# Side-chain choices in a nanobody for an Aeromonas DUF7079 protein

The starting design is a 126-residue nanobody modelled against a DUF7079 family protein from Aeromonas. Every structure here is a prediction, and each verdict on binding comes from calculation rather than measurement.

Target sequence: MADQVTTKDLYEALSDIFIDNEVDYAHIASIARHFPLVHVEWVLFEWVAPICCTNGCSPVPPVWSGFQSELLWHDIQALLAKQKNAGLVMRFLFHLRGRCLRRVYADEWRTLSALLALE

Starting nanobody: QVQLVESGGGLVQAGGSLRLSCAASGNISDNYVMGWYRQTPGSQRELVATILNYAYYDAGNTNYVDSVKGRFTISGDNAKNTVYLQMSSLKPEDTAVYYCNLYNVIDGFGSYEQYWGQGTQVTVSS

Predicted complex (target, then binder):
Amino acid sequence: MADQVTTKDLYEALSDIFIDNEVDYAHIASIARHFPLVHVEWVLFEWVAPICCTNGCSPVPPVWSGFQSELLWHDIQALLAKQKNAGLVMRFLFHLRGRCLRRVYADEWRTLSALLALE
Amino acid sequence: QVQLVESGGGLVQAGGSLRLSCAASGNISDNYVMGWYRQTPGSQRELVATILNYAYYDAGNTNYVDSVKGRFTISGDNAKNTVYLQMSSLKPEDTAVYYCNLYNVIDGFGSYEQYWGQGTQVTVSS
């Protein structure tokens, strides 16, 4: 189906949380509601936020412009490969980063998840 | 391509317990979400519980609808591609057909496949 929502669409929608402009949570929710909530939460904090965040959870903050979807897709695929091949030490470090990002972006998640609950 | 087989439903008195099982077979990816939904006649299917099974994170993130928190526990056995729903302190309101669901996350193309079981009846008498 040409109009089927994909996980690539989910990545792009969630990346909008990290732009410098006002975030359109209604649009993000319109995409994210097609996926299980646990998947949306995982993708946000374990795949998208590590690439797109500009806060202190990363030693080198990324610059995120919100318009380079092919770069986002490529960077997520590279991260997935790292995660699949990670030893125990790297898995622990990914876990710590994920915990940090969940604390830093808790308000953004609460806003999005409240909209998802209205369905 | 993926088949889901539920078992464990039945009739139980209020306050009792049941354990539902759902075994998945077929072409299952390394990353999937499984869960349970329930439906009463005349209503939409509602989420009960989900569990995430992604390759590098063994803890399994879970989510429950508020009405079952503290009473129901979802768990998984990755070796068998099977999930369980332990239902305790059952109430007549829990009476429904319970459906197993699997989301097969396909990493290479940013797409997914969704599968449903046939459903198993749970009836809680007062």

Numbering runs sequentially along each chain and follows no antibody scheme. The nanobody's CDR1 and CDR2 loops sit against a helical stretch of the target that includes Val38, His39 and Trp42. Its CDR3 reaches the target's Phe35–Pro36 loop, along with Thr7 and Leu80. All substitutions are made in the nanobody, each round on the best design so far.

## Round 1: Y56F

Q: Tyr56 in CDR2 packs against the target's Trp42, Gln83 and Phe94 and hydrogen-bonds to Glu46. What happens when it becomes phenylalanine?

A: The design ranks about the same, so tyrosine stays. Phe56 keeps Trp42 and Gln83 and touches Arg91 in place of Phe94. It has no hydroxyl to offer Glu46, which suggests that this hydrogen bond contributes little.

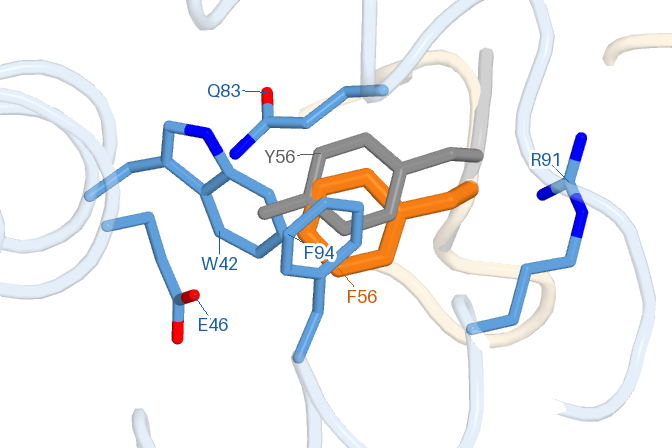
Y56F near target Trp42, Glu46 and Gln83, with the old side chain gray, the new one orange and target residues blue. Here and below, any dashes link polar atoms that lie close in one sampled model; the description keeps to bonds found in a majority of the models.

## Round 2: T50I/D107Q

Q: Thr50 in CDR2 grazes the target's Val38, and Asp107 in CDR3 rests on Leu80. How do isoleucine and glutamine fare in their places?

A: The pair is predicted to bind worse and is dropped. The model cannot place this variant reliably, so its contacts are unknown. Added bulk at 50 or the lost charge at 107 could be responsible.

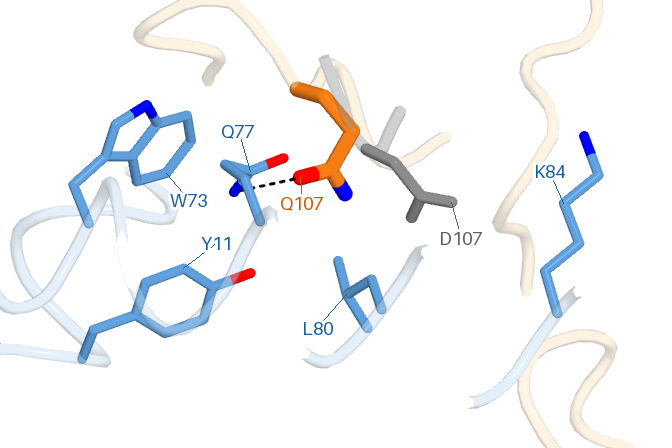
D107Q with target Trp73, Gln77, Leu80 and Lys84.

## Round 3: Y54F/F109I

Q: Tyr54 in CDR2 hydrogen-bonds to the target's His39 and packs against His39, Trp42 and Trp47. Phe109 in CDR3 only brushes Trp73. What follows from removing the first residue's hydroxyl and the second's ring?

A: The calculation disfavors the variant, and it is set aside with no dependable pose. Losing the bond to His39 is a plausible cost, but the effect of Ile109 cannot be separated from it.

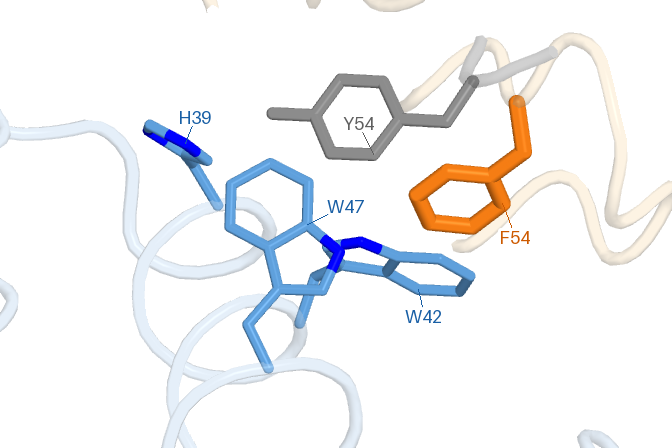
Y54F with target His39, Trp42 and Trp47.

## Round 4: V33N

Q: Val33 in CDR1 lies against the target's Val38. How does asparagine, similar in size but polar, compare?

A: It ranks far worse, and valine is kept. The binding arrangement becomes uncertain. An amide pressed against Val38 would probably give up water without gaining a hydrogen-bond partner.

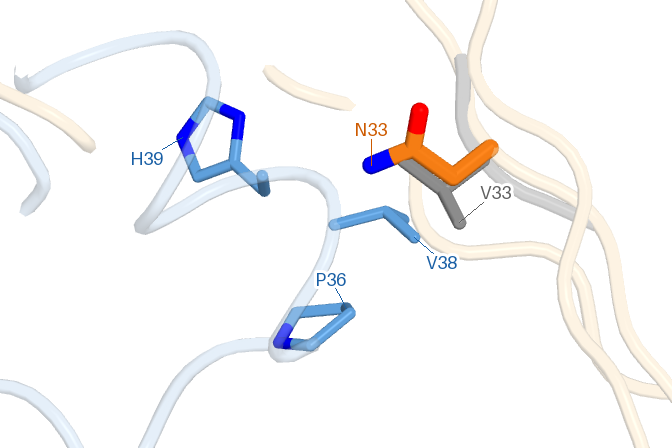
V33N laid onto the earlier design's pose, beside target Pro36, Val38 and His39.

## Round 5: Y103D

Q: Tyr103 in CDR3 packs against the target's Phe35 and Pro36. What does aspartate do here?

A: It is expected to reduce affinity sharply and is discarded. No trustworthy pose emerges. Aromatic rings pack well against proline and phenylalanine, and a short, charged side chain likely leaves that surface uncovered.

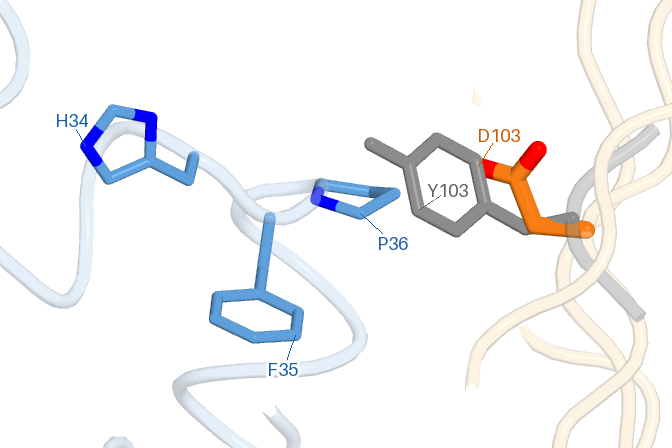
Y103D with target His34, Phe35 and Pro36.

## Round 6: Y103R

Q: The same Tyr103, on the target's Phe35 and Pro36, now becomes arginine. How does a long, positive side chain perform?

A: It underperforms in silico, again without a clear pose, so Tyr103 remains. The loss is smaller than with aspartate, perhaps because arginine's long chain and flat tip partly mimic a ring.

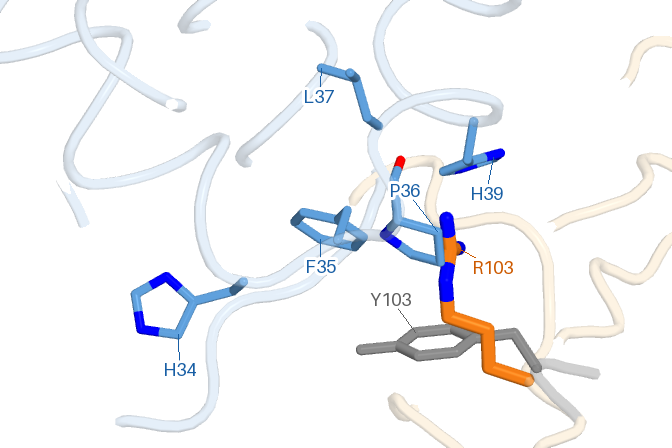
Y103R superimposed on the earlier design's pose, near target Phe35, Pro36 and His39.

## Round 7: L52Y

Q: Leu52 in CDR2 touches the target's Val38 and Trp42. What is the effect of a larger, aromatic tyrosine?

A: The variant is predicted to bind far worse and is not kept. Its placement is unreliable, but one likely explanation is that the rigid ring does not fit the space leucine occupies.

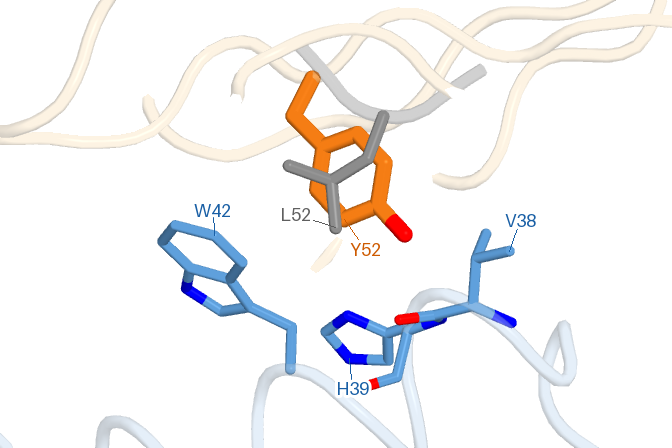
L52Y with target Val38, His39 and Trp42.

## Round 8: Y56Q/Y103V

Q: Tyr56 contacts the target's Trp42, Glu46, Gln83 and Phe94, while Tyr103 covers Phe35 and Pro36. What if they become glutamine and valine?

A: This design ranks far worse, and both tyrosines stay. There is no credible pose to inspect. The earlier losses at 103 make Val103 a suspect, though Gln56 may contribute too.

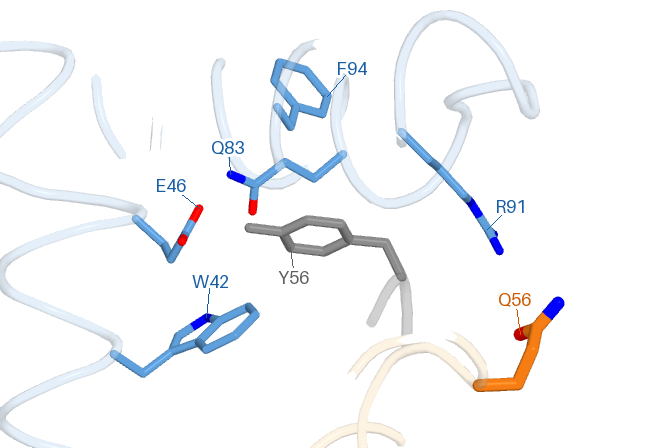
Y56Q laid onto the earlier design's pose, near target Trp42, Glu46, Gln83 and Phe94.

## Round 9: Y56R

Q: Tyr56, with its contacts to the target's Trp42, Glu46, Gln83 and Phe94, is replaced by arginine alone. How does the design rank?

A: It ranks better and becomes the best design so far. Arg56 leaves the old partners, packs along the target's Lys84 and hydrogen-bonds to that residue's backbone. The nanobody's Tyr54 also stops packing on His39. Arginine's reach to a new backbone partner may explain the gain, and position 56 evidently need not be aromatic.

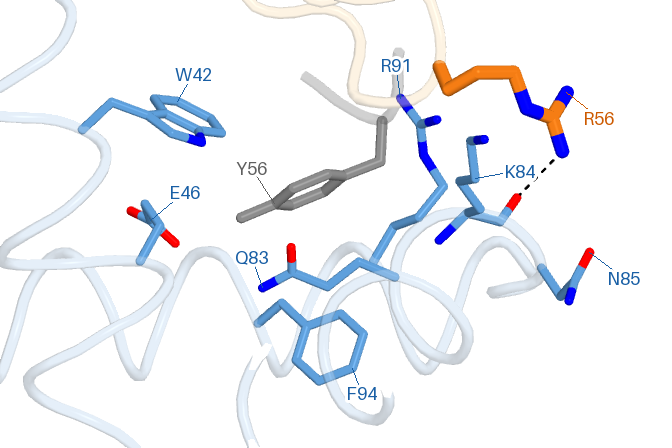
Y56R with target Trp42, Glu46, Gln83 and Lys84.

## Round 10: L52V

Q: In the design carrying Arg56, Leu52 gives way to the shorter valine. What comes of this change at the contact with the target's Val38 and Trp42?

A: The calculation strongly disfavors it, and leucine is retained. The model settles on no convincing pose. Valine may be too short to reach both partners. Since tyrosine also ranks far worse, shape seems to matter as well as hydrophobicity.

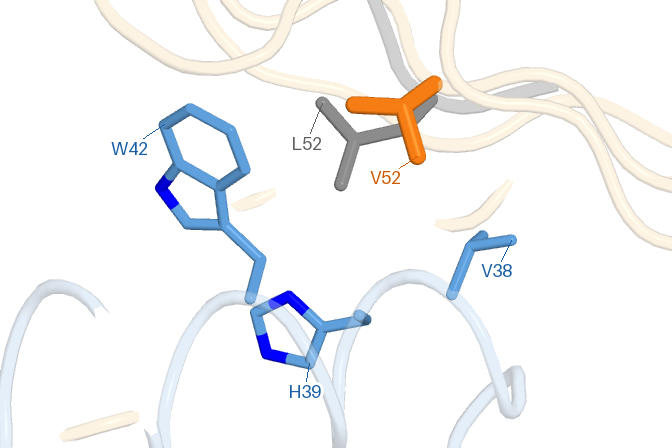
L52V superimposed on the earlier design's pose, beside target Val38, His39 and Trp42.

## Round 11: T50K/L52P

Q: Thr50 lightly touches the target's Val38, and Leu52 packs on Val38 and Trp42. How do lysine and proline compare?

A: Together they are predicted to bind far worse and are abandoned. With the pose in doubt, neither can be singled out. Proline could distort the CDR2 backbone, and lysine would bring a charge near a nonpolar patch.

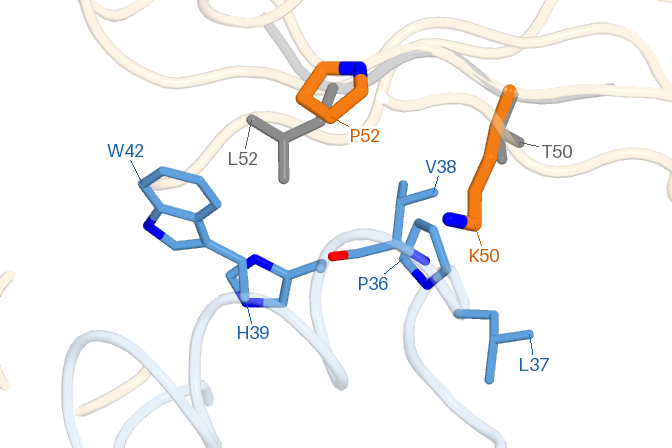
T50K/L52P laid onto the earlier design's pose, near target Leu37, Val38 and Trp42.

## Round 12: Y112F

Q: Tyr112 in CDR3 packs against the target's Phe35. What happens without its hydroxyl?

A: Predicted binding is essentially unchanged, and the best design so far keeps Tyr112. Phe112 makes the same contact with Phe35, so the ring appears sufficient in this pose.

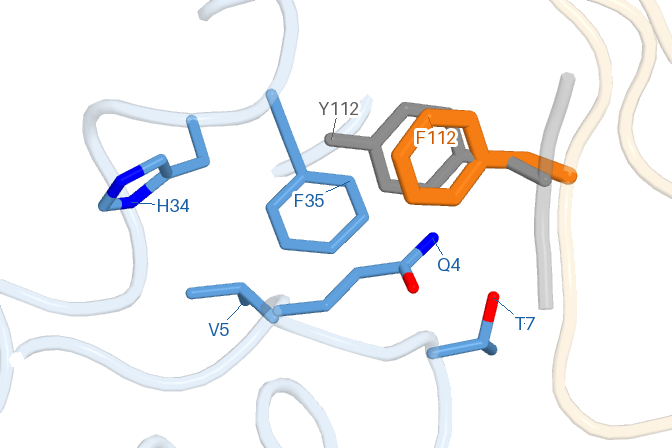
Y112F with target Gln4, Val5, Thr7 and Phe35.

## Round 13: R56Y/G110E

Q: Arg56 packs on the target's Lys84 and bonds to its backbone. Gly110 in CDR3 uses its own backbone to hydrogen-bond with Thr7. What results from restoring Tyr56 and placing glutamate at 110?

A: The design is predicted to bind far better, and both substitutions are carried forward. The pose shifts. Glu110 keeps a backbone hydrogen bond to Thr7, packs against Lys8 and Trp73, and forms a salt bridge with Lys8. Tyr56 now lies on Leu80, Gln83 and Lys84.

Elsewhere in the nanobody, Tyr103 gains a hydrogen bond to the target's His39, Phe109 gains backbone hydrogen bonds to Thr7 and Tyr11, and Val105 leaves His39. This variant differs from the starting design only by G110E, and it surpasses a design that already outranks the start, so the gain traces to Glu110. Pairing with Lys8 probably helps seat CDR3.

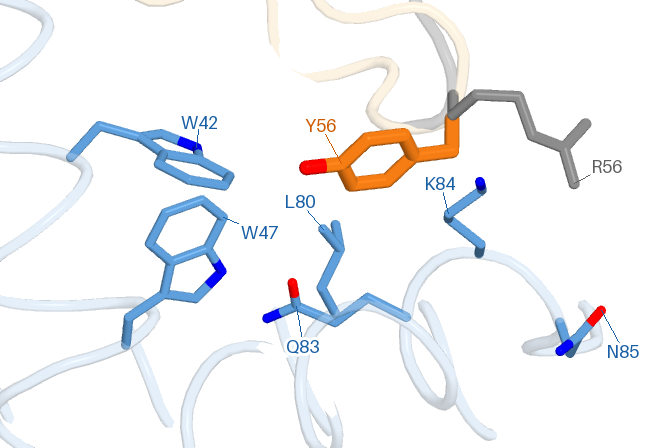
R56Y with target Trp42, Leu80, Gln83 and Lys84.

## Round 14: V33Y/Y57N

Q: Val33 now contacts the target's Pro36 and Val38, while Tyr57 in CDR2 packs on Trp42 and hydrogen-bonds to Glu46. What is the effect of tyrosine at 33 and asparagine at 57?

A: The pair underperforms badly in silico and is dropped. In a shifted pose, Tyr33 touches Pro36 and His39 but not Val38, and Asn57 keeps Trp42 but loses Glu46. The nanobody's Tyr103 loses its contacts with Phe35, Pro36 and His39. A new salt bridge from its Asp30 to the target's Lys84, and packing of Tyr54 on Trp47, apparently cannot compensate. The bulkier Tyr33 may displace Tyr103, although neither substitution is tested alone.

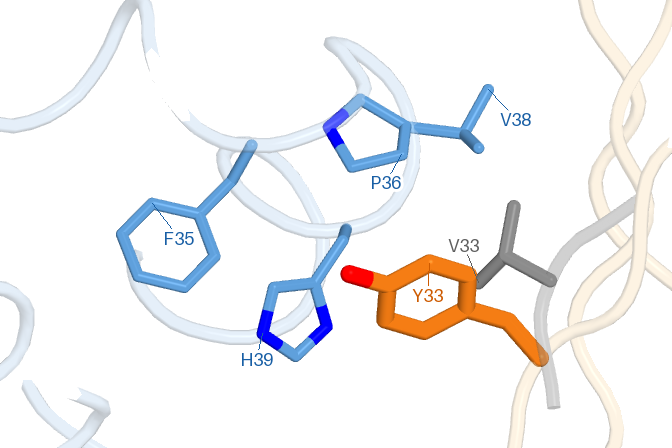
V33Y with target Phe35, Pro36, Val38 and His39.

## Round 15: F109Y

Q: Phe109 now packs against the target's Trp47 and Leu80, and its backbone hydrogen-bonds to Thr7 and Tyr11. What does adding a hydroxyl do?

A: It is expected to reduce affinity greatly, so phenylalanine stays. Of those contacts, Tyr109 retains only the bond to Thr7. The nanobody's Tyr103 loses its bond to His39, and Tyr112 loses Val5 and Thr7, despite new hydrogen bonds from Tyr56 to Gln83 and from the Gly108 backbone to Gln77. The hydroxyl probably fits poorly into this nonpolar site and unsettles the rest of CDR3.

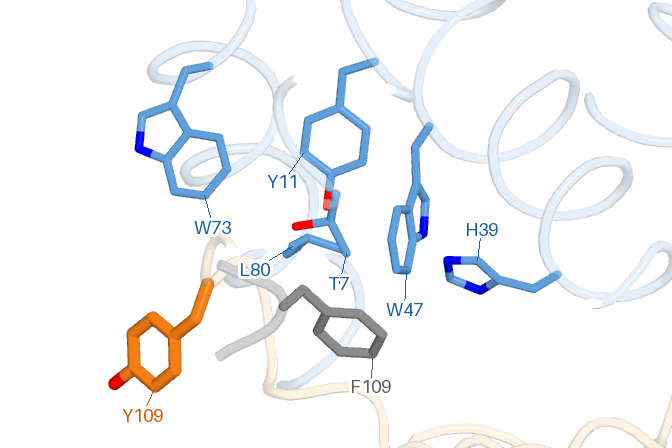
F109Y with target Thr7, Tyr11, Trp47 and Leu80.

## Round 16: Q114Y

Q: Gln114 in CDR3 hydrogen-bonds to the backbone of the target's His34. How does tyrosine fare there?

A: It is favored by the calculation and is adopted. Tyr114 preserves a hydrogen bond to the His34 backbone and adds packing against Pro36. The likely advantage is that it meets the same polar need while laying a ring against proline.

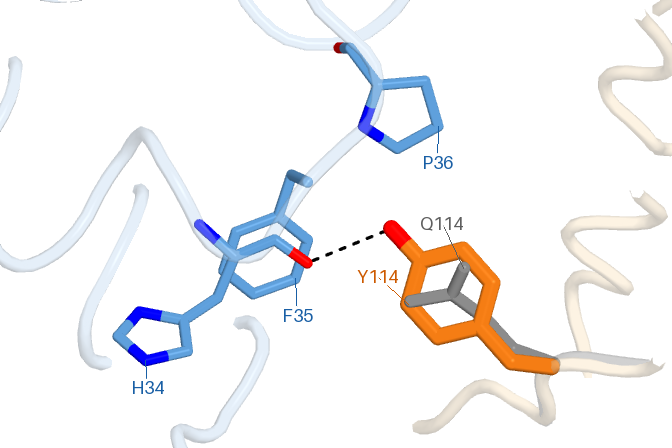
Q114Y with target His34, Phe35 and Pro36.

## The resulting design

The best design overall is the starting nanobody with G110E/Q114Y. It ranks far better than the start, and its interface is predicted with confidence.

Final nanobody: QVQLVESGGGLVQAGGSLRLSCAASGNISDNYVMGWYRQTPGSQRELVATILNYAYYDAGNTNYVDSVKGRFTISGDNAKNTVYLQMSSLKPEDTAVYYCNLYNVIDGFESYEYYWGQGTQVTVSS

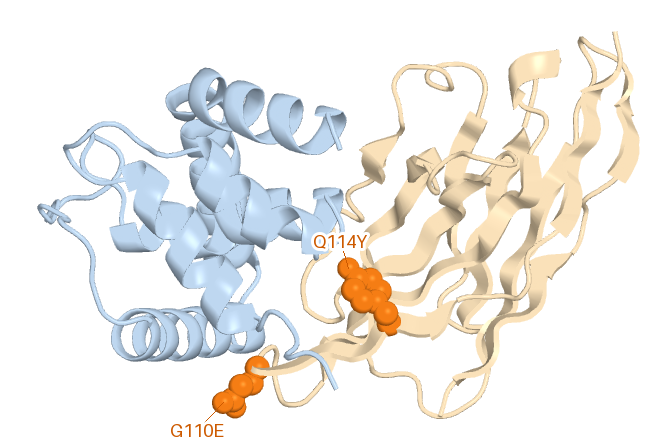
The final complex, with the target pale blue, the nanobody pale orange and the side chains that differ from the start as orange spheres.

## What this target wants from a binder

Around the target's Val38 and Trp42, the predictions favor closely fitted nonpolar side chains: valine at nanobody position 33 and leucine at 52. Beside them, Tyr54 hydrogen-bonds to the target's His39 and Tyr57 to Glu46, though neither tyrosine is tested alone. Position 56 is more tolerant, accepting phenylalanine or arginine in the starting design.

Along the target's His34–Pro36 stretch, the calculations favor aromatic rings at 103, 112 and 114, with Tyr103 also bonding to His39 and Tyr114 to the His34 backbone. The largest predicted gain comes from glutamate at 110, opposite the target's Lys8. Next to it, phenylalanine at 109 suits the nonpolar surface of Trp47 and Leu80.

The predictions argue against asparagine at 33, a larger or smaller residue at 52, a charge in place of the ring at 103, and a hydroxyl at 109. They favor added contacts that leave this packing intact.